# Exploring a minibinder for an anti-sigma factor, one edit at a time

The target is an anti-sigma factor from Actinomycetota.

Target sequence: MSIALHLPAKPEYAALARTLAATIAARCELSYDRVEDARLAIDEAFNQVVLNAPADAEIVCTFLEEVGALEFMVQSRTLLESGLPTNTFSWTVLSALADELRATNVDGILTVVARVQEQHNEAA

Starting binder sequence: SEEEARRIDAGADELREIVANDPEIADDDKRLIYALLRRIKRSKDVEEKRQVLELALEVYRKVMAAIAAQ

Predicted complex (target, then binder):
Amino acid sequence: MSIALHLPAKPEYAALARTLAATIAARCELSYDRVEDARLAIDEAFNQVVLNAPADAEIVCTFLEEVGALEFMVQSRTLLESGLPTNTFSWTVLSALADELRATNVDGILTVVARVQEQHNEAA
Amino acid sequence: SEEEARRIDAGADELREIVANDPEIADDDKRLIYALLRRIKRSKDVEEKRQVLELALEVYRKVMAAIAAQ
């Protein structure tokens, strides 16, 4: 199942992304703790995308519901000339919350994708 | 080693208690620290446990510094 949320690229809208992520994560049969991890992960991802977006940009948050996992995508036009830096405190926090994490910058569109899964032994 | 993993888990437990008992730490900051501590506990890799504990301590220090600056 896929759900998309379109928001202005402004920090005050992170709460809507957090709320929807928590709701969908619960539907994915994630434990309470993994739901919290997903909520915290999208909050950080949203903030990183917003920080690098032009003031008039739109952020699209896309949620893919899977059995025992949630994958989300946070996407916006970006002022970055290359990918999101991965040697930052923020990226390190995201990496600890999510089981898989990546970011791409294609044609001035920054996309952050994260996967939070129930306690399974996934190969890297 | 197995002994080092137990020491790291014990350190995580101590930090959780310190954070849980501090009313000046905002709920969202507590939740972030708890999430990192959960990652420590579920890891099977001692080096990952150590790295995530260091990260959790850094988050805690930043939170406490921000509180002190207010």

All structures here are predictions, and each edit's effect is computed at the modelled interface rather than measured.

## Round 1: R38→Q

Q: With the starting design as the reference, what does R38→Q do in the binder's second helix?

A: It is predicted to weaken binding greatly. Binder R38 forms salt bridges with target D33 and D37, lies against D33 and donates a hydrogen bond to its backbone. With glutamine, no reliable binding arrangement emerges. Glutamine is polar but shorter and uncharged, so it probably cannot serve this pair of acids. R38 stays.

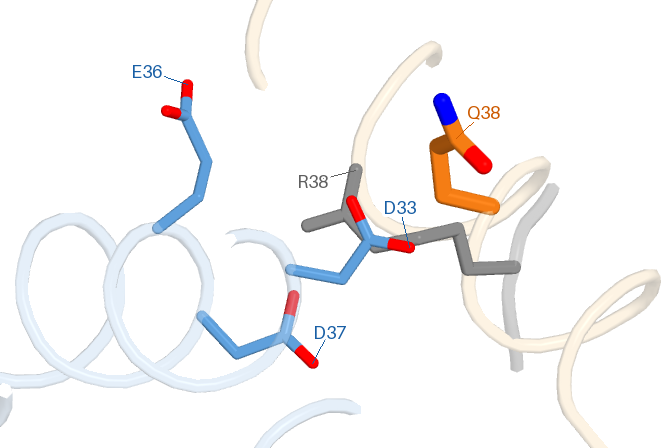
Binder edit R38→Q beside target D33, E36 and D37, with the old side chain in gray, the new one in orange and target residues in blue. The close-ups each come from a single predicted structure, whose polar contacts are dashed; the discussion ignores those that don't recur across predictions.

## Round 2: K62→R

Q: How does K62→R, an exchange of positive side chains in the binder's third helix, fare?

A: Predicted binding is improved. Both side chains rest against target F89. Arginine's flat guanidinium group may suit an aromatic ring better than lysine's amine, though the contacts alone do not establish this. Elsewhere, binder R31 loses its salt bridge with target E36, yet the variant still comes out ahead and becomes the reference.

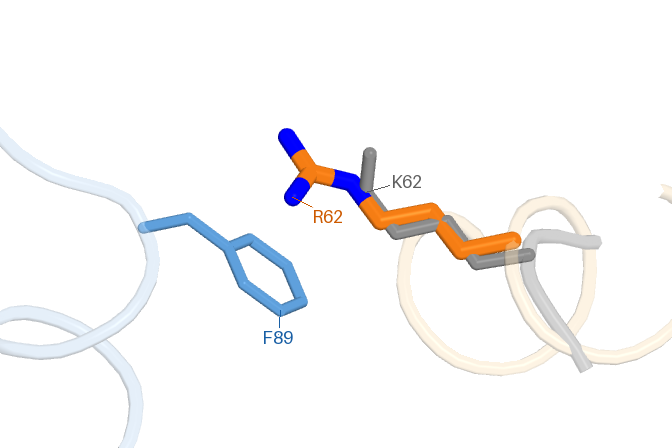
Binder edit K62→R beside target F89.

## Round 3: L55→S

Q: What follows from L55→S, also in the binder's third helix?

A: The edit is predicted to be severely damaging. Binder L55 nestles against target F89, T92 and V93, a largely nonpolar helical patch, and the serine variant cannot be placed on the target with any certainty. A small polar side chain probably leaves bare the surface that leucine covers. The reference keeps L55.

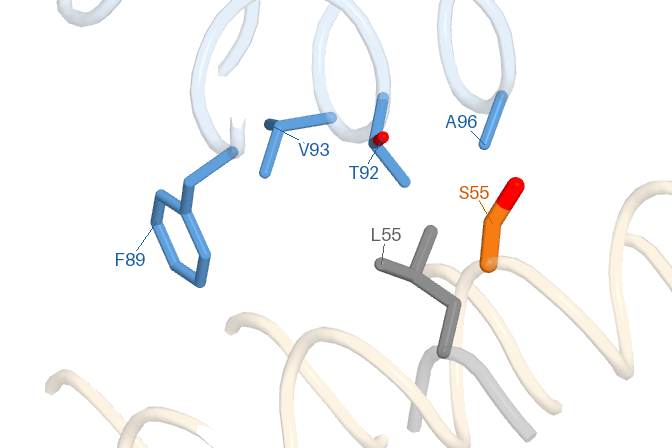
Binder edit L55→S with target F89, T92, V93 and A96.

## Round 4: K44→N

Q: K44→N removes a positive charge from a binder loop. What is the effect?

A: It is predicted to be neutral. Neither lysine nor asparagine keeps up a contact with the target, so there appears to be little to lose or gain here. The edit is not carried forward.

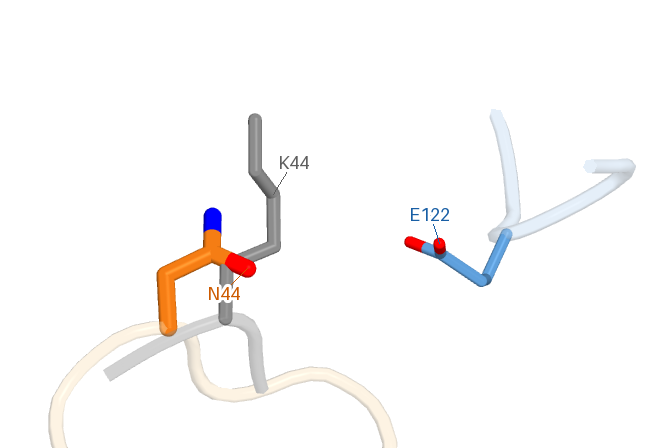
Binder edit K44→N with target E122.

## Round 5: L36→K

Q: What happens when L36→K puts a positive charge into the binder's second helix?

A: Predicted affinity is far lower. Binder L36 only grazes target A96, yet the lysine variant has no dependable docked position. So light a contact hardly explains the loss. Lysine may bring a charge into nonpolar surroundings, or leucine may help hold the binder's own helices together. L36 is retained.

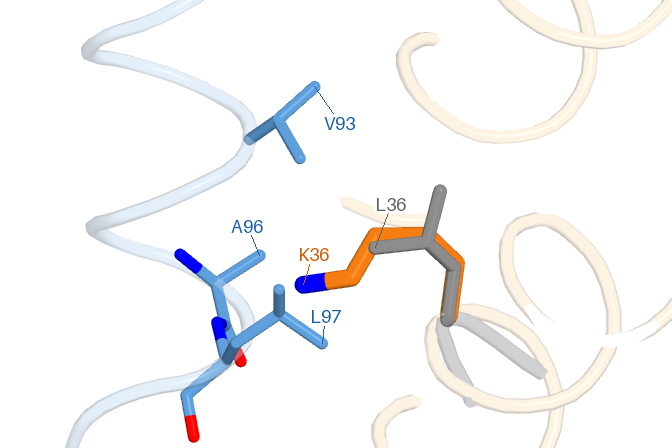
Binder edit L36→K, laid onto the reference's pose, with target V93, A96 and L97.

## Round 6: E58→D

Q: E58→D shortens an acidic side chain in the binder's third helix. How does the design respond?

A: Predicted binding is reduced. Binder E58 lies against target F89, whereas aspartate only just reaches it. The charge is the same, which suggests that glutamate's extra methylene group supplies useful contact with the ring. The reference is unchanged.

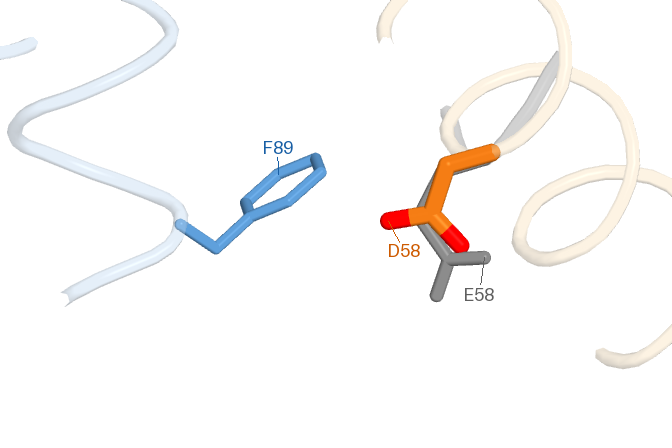
Binder edit E58→D next to target F89.

## Round 7: R38→L

Q: What does a nonpolar side chain do in the binder's second helix, with R38→L?

A: It is predicted to be strongly deleterious. Leucine can reproduce neither arginine's salt bridges to target D33 and D37 nor its hydrogen bond to the D33 backbone, and the modelled complex becomes uncertain. Nonpolar bulk seems a poor partner for two carboxylates, so the binder keeps R38.

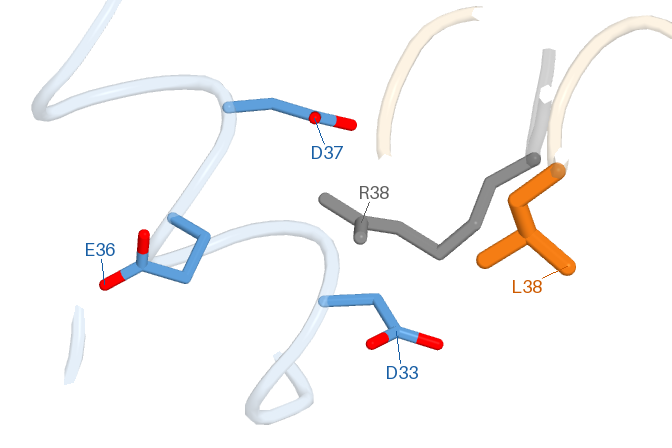
Binder edit R38→L with target D33, E36 and D37.

## Round 8: E58→N

Q: How does E58→N, placing a neutral amide in the binder's third helix, compare with the reference?

A: The edit is predicted to weaken binding. Like aspartate, asparagine merely brushes target F89, where glutamate makes fuller contact. One replacement is charged and the other is not, so their shared shortness is the likelier cause. Binder E58 stays.

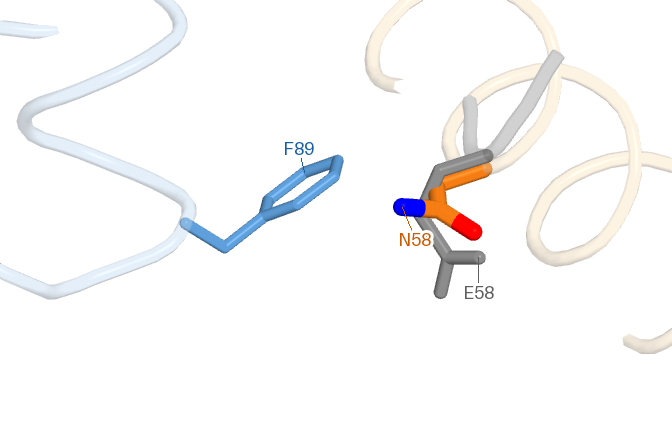
Binder edit E58→N next to target F89.

## Round 9: R39→F

Q: What comes of R39→F, which adds an aromatic ring to the binder's second helix?

A: Predicted binding is sharply reduced. Binder R39 donates a hydrogen bond to the backbone of target A96, while the phenylalanine variant finds no convincing placement. The ring has no donor to offer a backbone carbonyl, which may account for the loss. The edit is dropped.

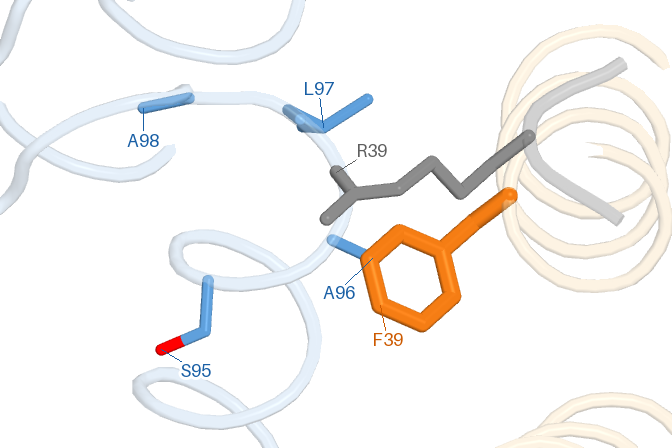
Binder edit R39→F with target S95, A96, L97 and A98.

## Round 10: R38→K

Q: And R38→K, which exchanges one basic residue for another in the binder's second helix?

A: Predicted affinity is lower, though the drop is smaller than with glutamine or leucine. Lysine still lies against target D33 and pairs with its charge, but loses the salt bridge to D37 and the hydrogen bond to the D33 backbone. Positive charge seems to do part of the job, while arginine's branched head reaches several partners at once. Binder R38 remains.

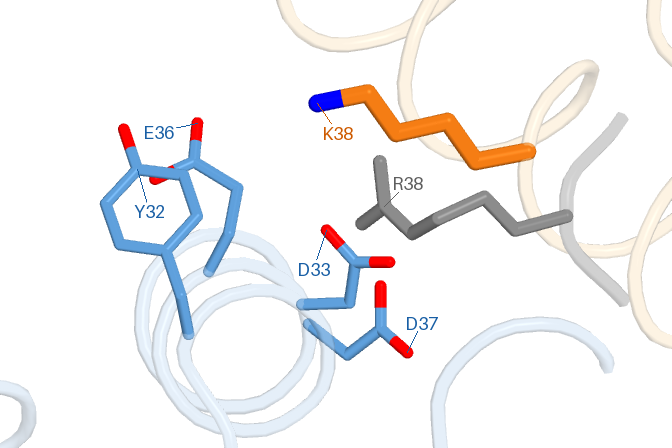
Binder edit R38→K with target Y32, D33, E36 and D37.

## Round 11: K44→A

Q: K44→A trims a side chain in a binder loop to a methyl group. What results?

A: Predicted binding is essentially unchanged. Alanine, like lysine, has no lasting contact with the target. Together with the asparagine result, this suggests that the position contributes little to the interface. The reference keeps K44.

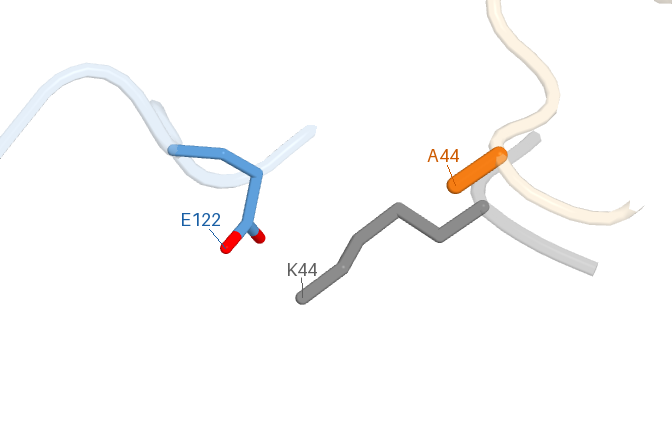
Binder edit K44→A with target E122.

## Round 12: A35→Q

Q: What does the longer, polar side chain of A35→Q do in the binder's second helix?

A: It is predicted to be highly damaging. Binder A35 lightly touches target D37, L40 and L97, and with glutamine the binder's position on the target is unresolved. The methyl group may sit where the two proteins approach too closely to admit a larger side chain. A35 stays.

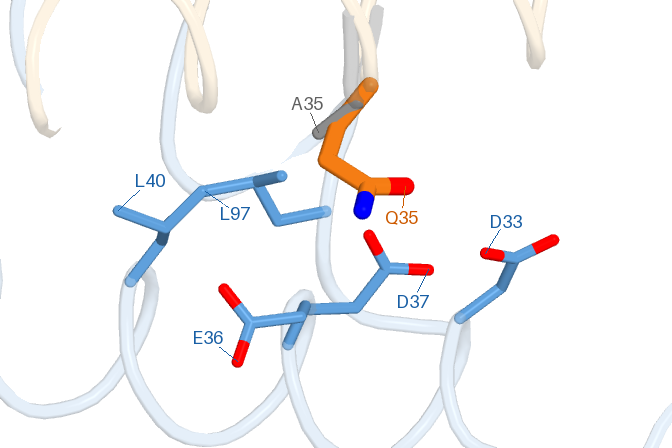
Binder edit A35→Q with target D33, E36, D37, L40 and L97.

## Round 13: E48→D

Q: E48→D shortens a glutamate early in the binder's third helix. How does it fare?

A: The edit is predicted to be beneficial. Neither side chain makes a persistent contact with the target, so nothing at this position explains the gain. Elsewhere, binder R39 now settles against target A96 in addition to its hydrogen bond. A small shift in the binder's helices could be responsible, but the link is uncertain. The new reference carries D48 along with R62.

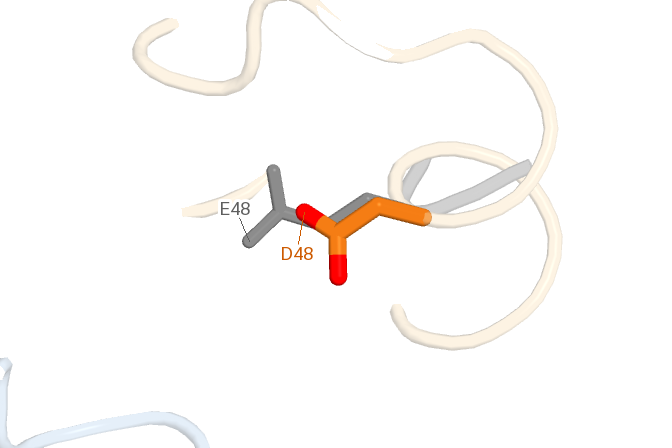
Binder edit E48→D, with no target residue near enough to be drawn.

## Round 14: D28→E

Q: What about the opposite exchange, D28→E, in the binder's second helix?

A: It is predicted to strengthen binding. Binder D28 has no stable partner on the target, whereas glutamate forms a salt bridge with target R39. The added length probably brings the carboxylate within reach. It also comes near the negative charge of target D43, but the attraction appears to outweigh that cost. E28 joins D48 and R62 in the reference.

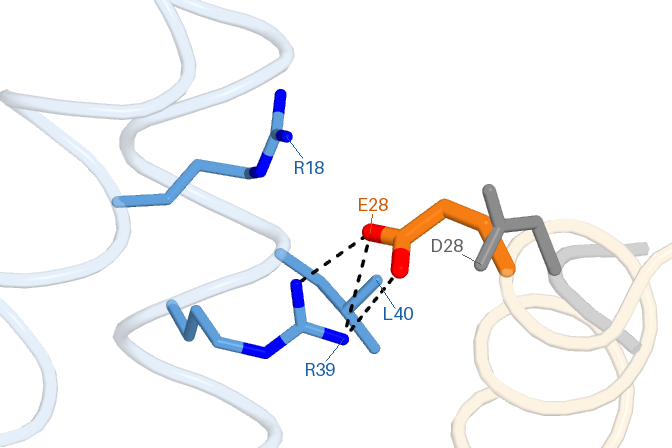
Binder edit D28→E with target R18, R39 and L40.

## Round 15: L55→Y

Q: How does the design respond to L55→Y, an aromatic substitution in the binder's third helix?

A: Predicted affinity is much lower. Leucine fits against target F89, T92 and V93, while tyrosine yields no trustworthy model of the complex. Its ring may be too large, or its hydroxyl poorly accommodated. Since serine also fares badly, the patch seems to favor a nonpolar side chain of moderate size. Binder L55 is kept.

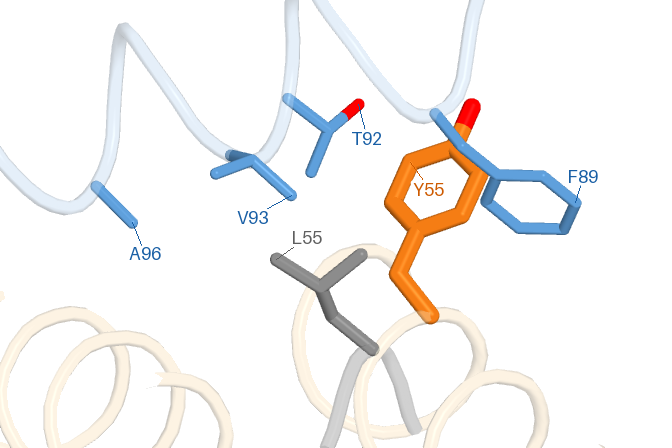
Binder edit L55→Y with target F89, T92, V93 and A96.

## Round 16: A35→I

Q: A35→I adds nonpolar surface to the binder's second helix. What is the outcome?

A: The edit is predicted to weaken binding severely. Alanine's glancing contacts with target D37, L40 and L97 give way to a complex with no well-defined arrangement. Polar glutamine and nonpolar isoleucine both do poorly, which points to size as the problem. The binder retains A35.

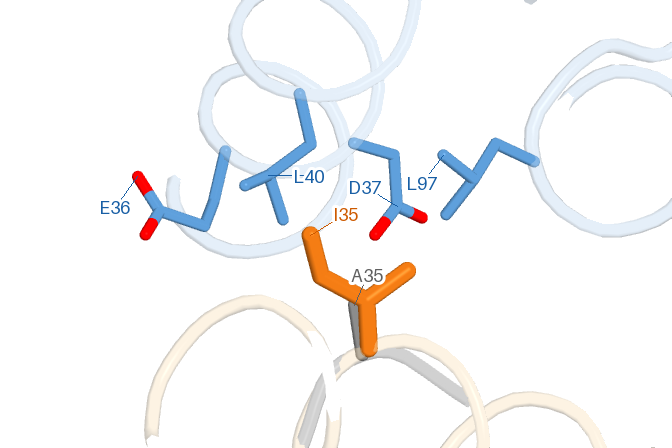
Binder edit A35→I, laid onto the reference's pose, with target E36, D37, L40 and L97.

## Round 17: R39→L

Q: What happens with R39→L, an aliphatic replacement in the binder's second helix?

A: It is predicted to be very deleterious. In the reference, binder R39 rests against target A96 and hydrogen-bonds to its backbone. Leucine keeps the A96 packing and adds contact with target L97, but the hydrogen bond is gone. As with phenylalanine, nonpolar surface apparently cannot replace arginine's charged, hydrogen-bonding tip. The edit is set aside.

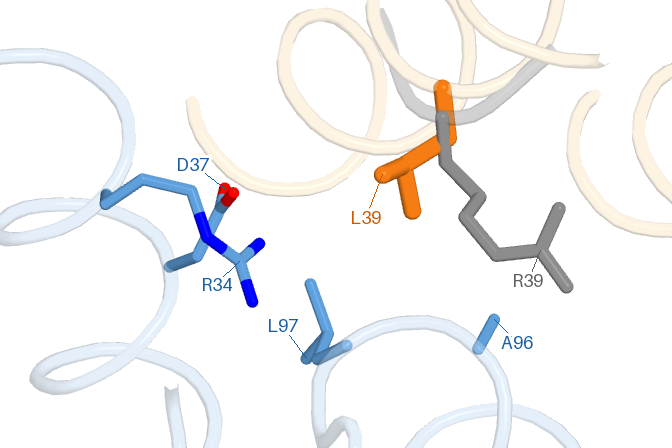
Binder edit R39→L with target R34, D37, A96 and L97.

## Round 18: R62→K

Q: With E28 and D48 now in the binder, what does R62→K do in its third helix?

A: Predicted binding is reduced. Both residues again lie against target F89, so the contacts do not distinguish them. The result agrees with round 2 and fits the idea that a guanidinium group suits this ring better. Binder R62 stays.

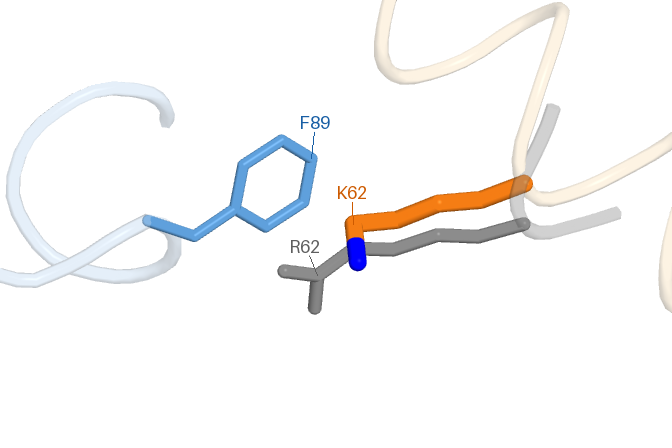
Binder edit R62→K beside target F89.

## The resulting design

The best design of the series carries D28→E, E48→D and K62→R, and its predicted binding is much improved over the start. Its interface is modelled with confidence and includes the salt bridge between binder R31 and target E36 that was lost in round 2.

Final binder sequence: SEEEARRIDAGADELREIVANDPEIADEDKRLIYALLRRIKRSKDVEDKRQVLELALEVYRRVMAAIAAQ

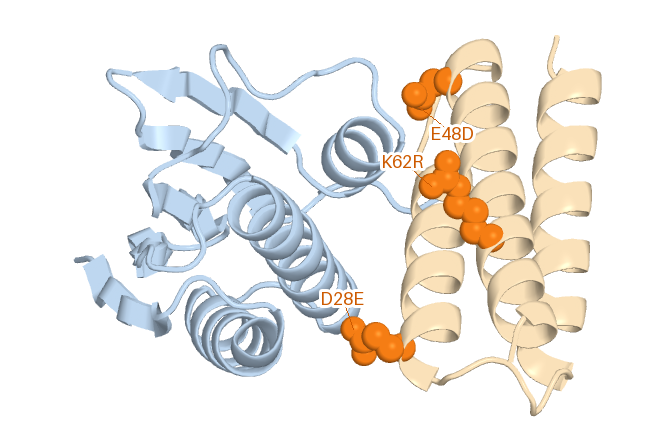
The whole final complex, with the target in pale blue, the binder in pale orange and the side chains that differ from the start as orange spheres.

## What this target wants from a binder

Along the binder's second helix, the predictions favor charges that complement the target's. Arginine is preferred at binder position 38, where it spans target D33 and D37. Lysine is a partial substitute, and glutamine and leucine are far poorer. Binder R31 and R42 add salt bridges to target E36 and D37 respectively, although no edit tests them. At binder position 28, glutamate is favored, apparently for its reach to target R39. Binder position 39 favors arginine, which hydrogen-bonds to the backbone of target A96, over leucine or phenylalanine.

Along the third helix, the predictions favor close packing around target F89, supplied by binder L55, E58, V59 and R62. That means a medium-sized nonpolar residue at 55, the length of glutamate at 58 and arginine over lysine at 62, with V59 untested. Away from direct contact, aspartate is favored at binder position 48 for unclear reasons, and asparagine and alanine are both predicted to be tolerated at 44.

The predictions also argue against enlarging binder A35 or putting lysine in place of L36. Both residues touch the target only lightly, yet every replacement tried there brings a large predicted loss, so sparse contact does not mean that a position is free to change.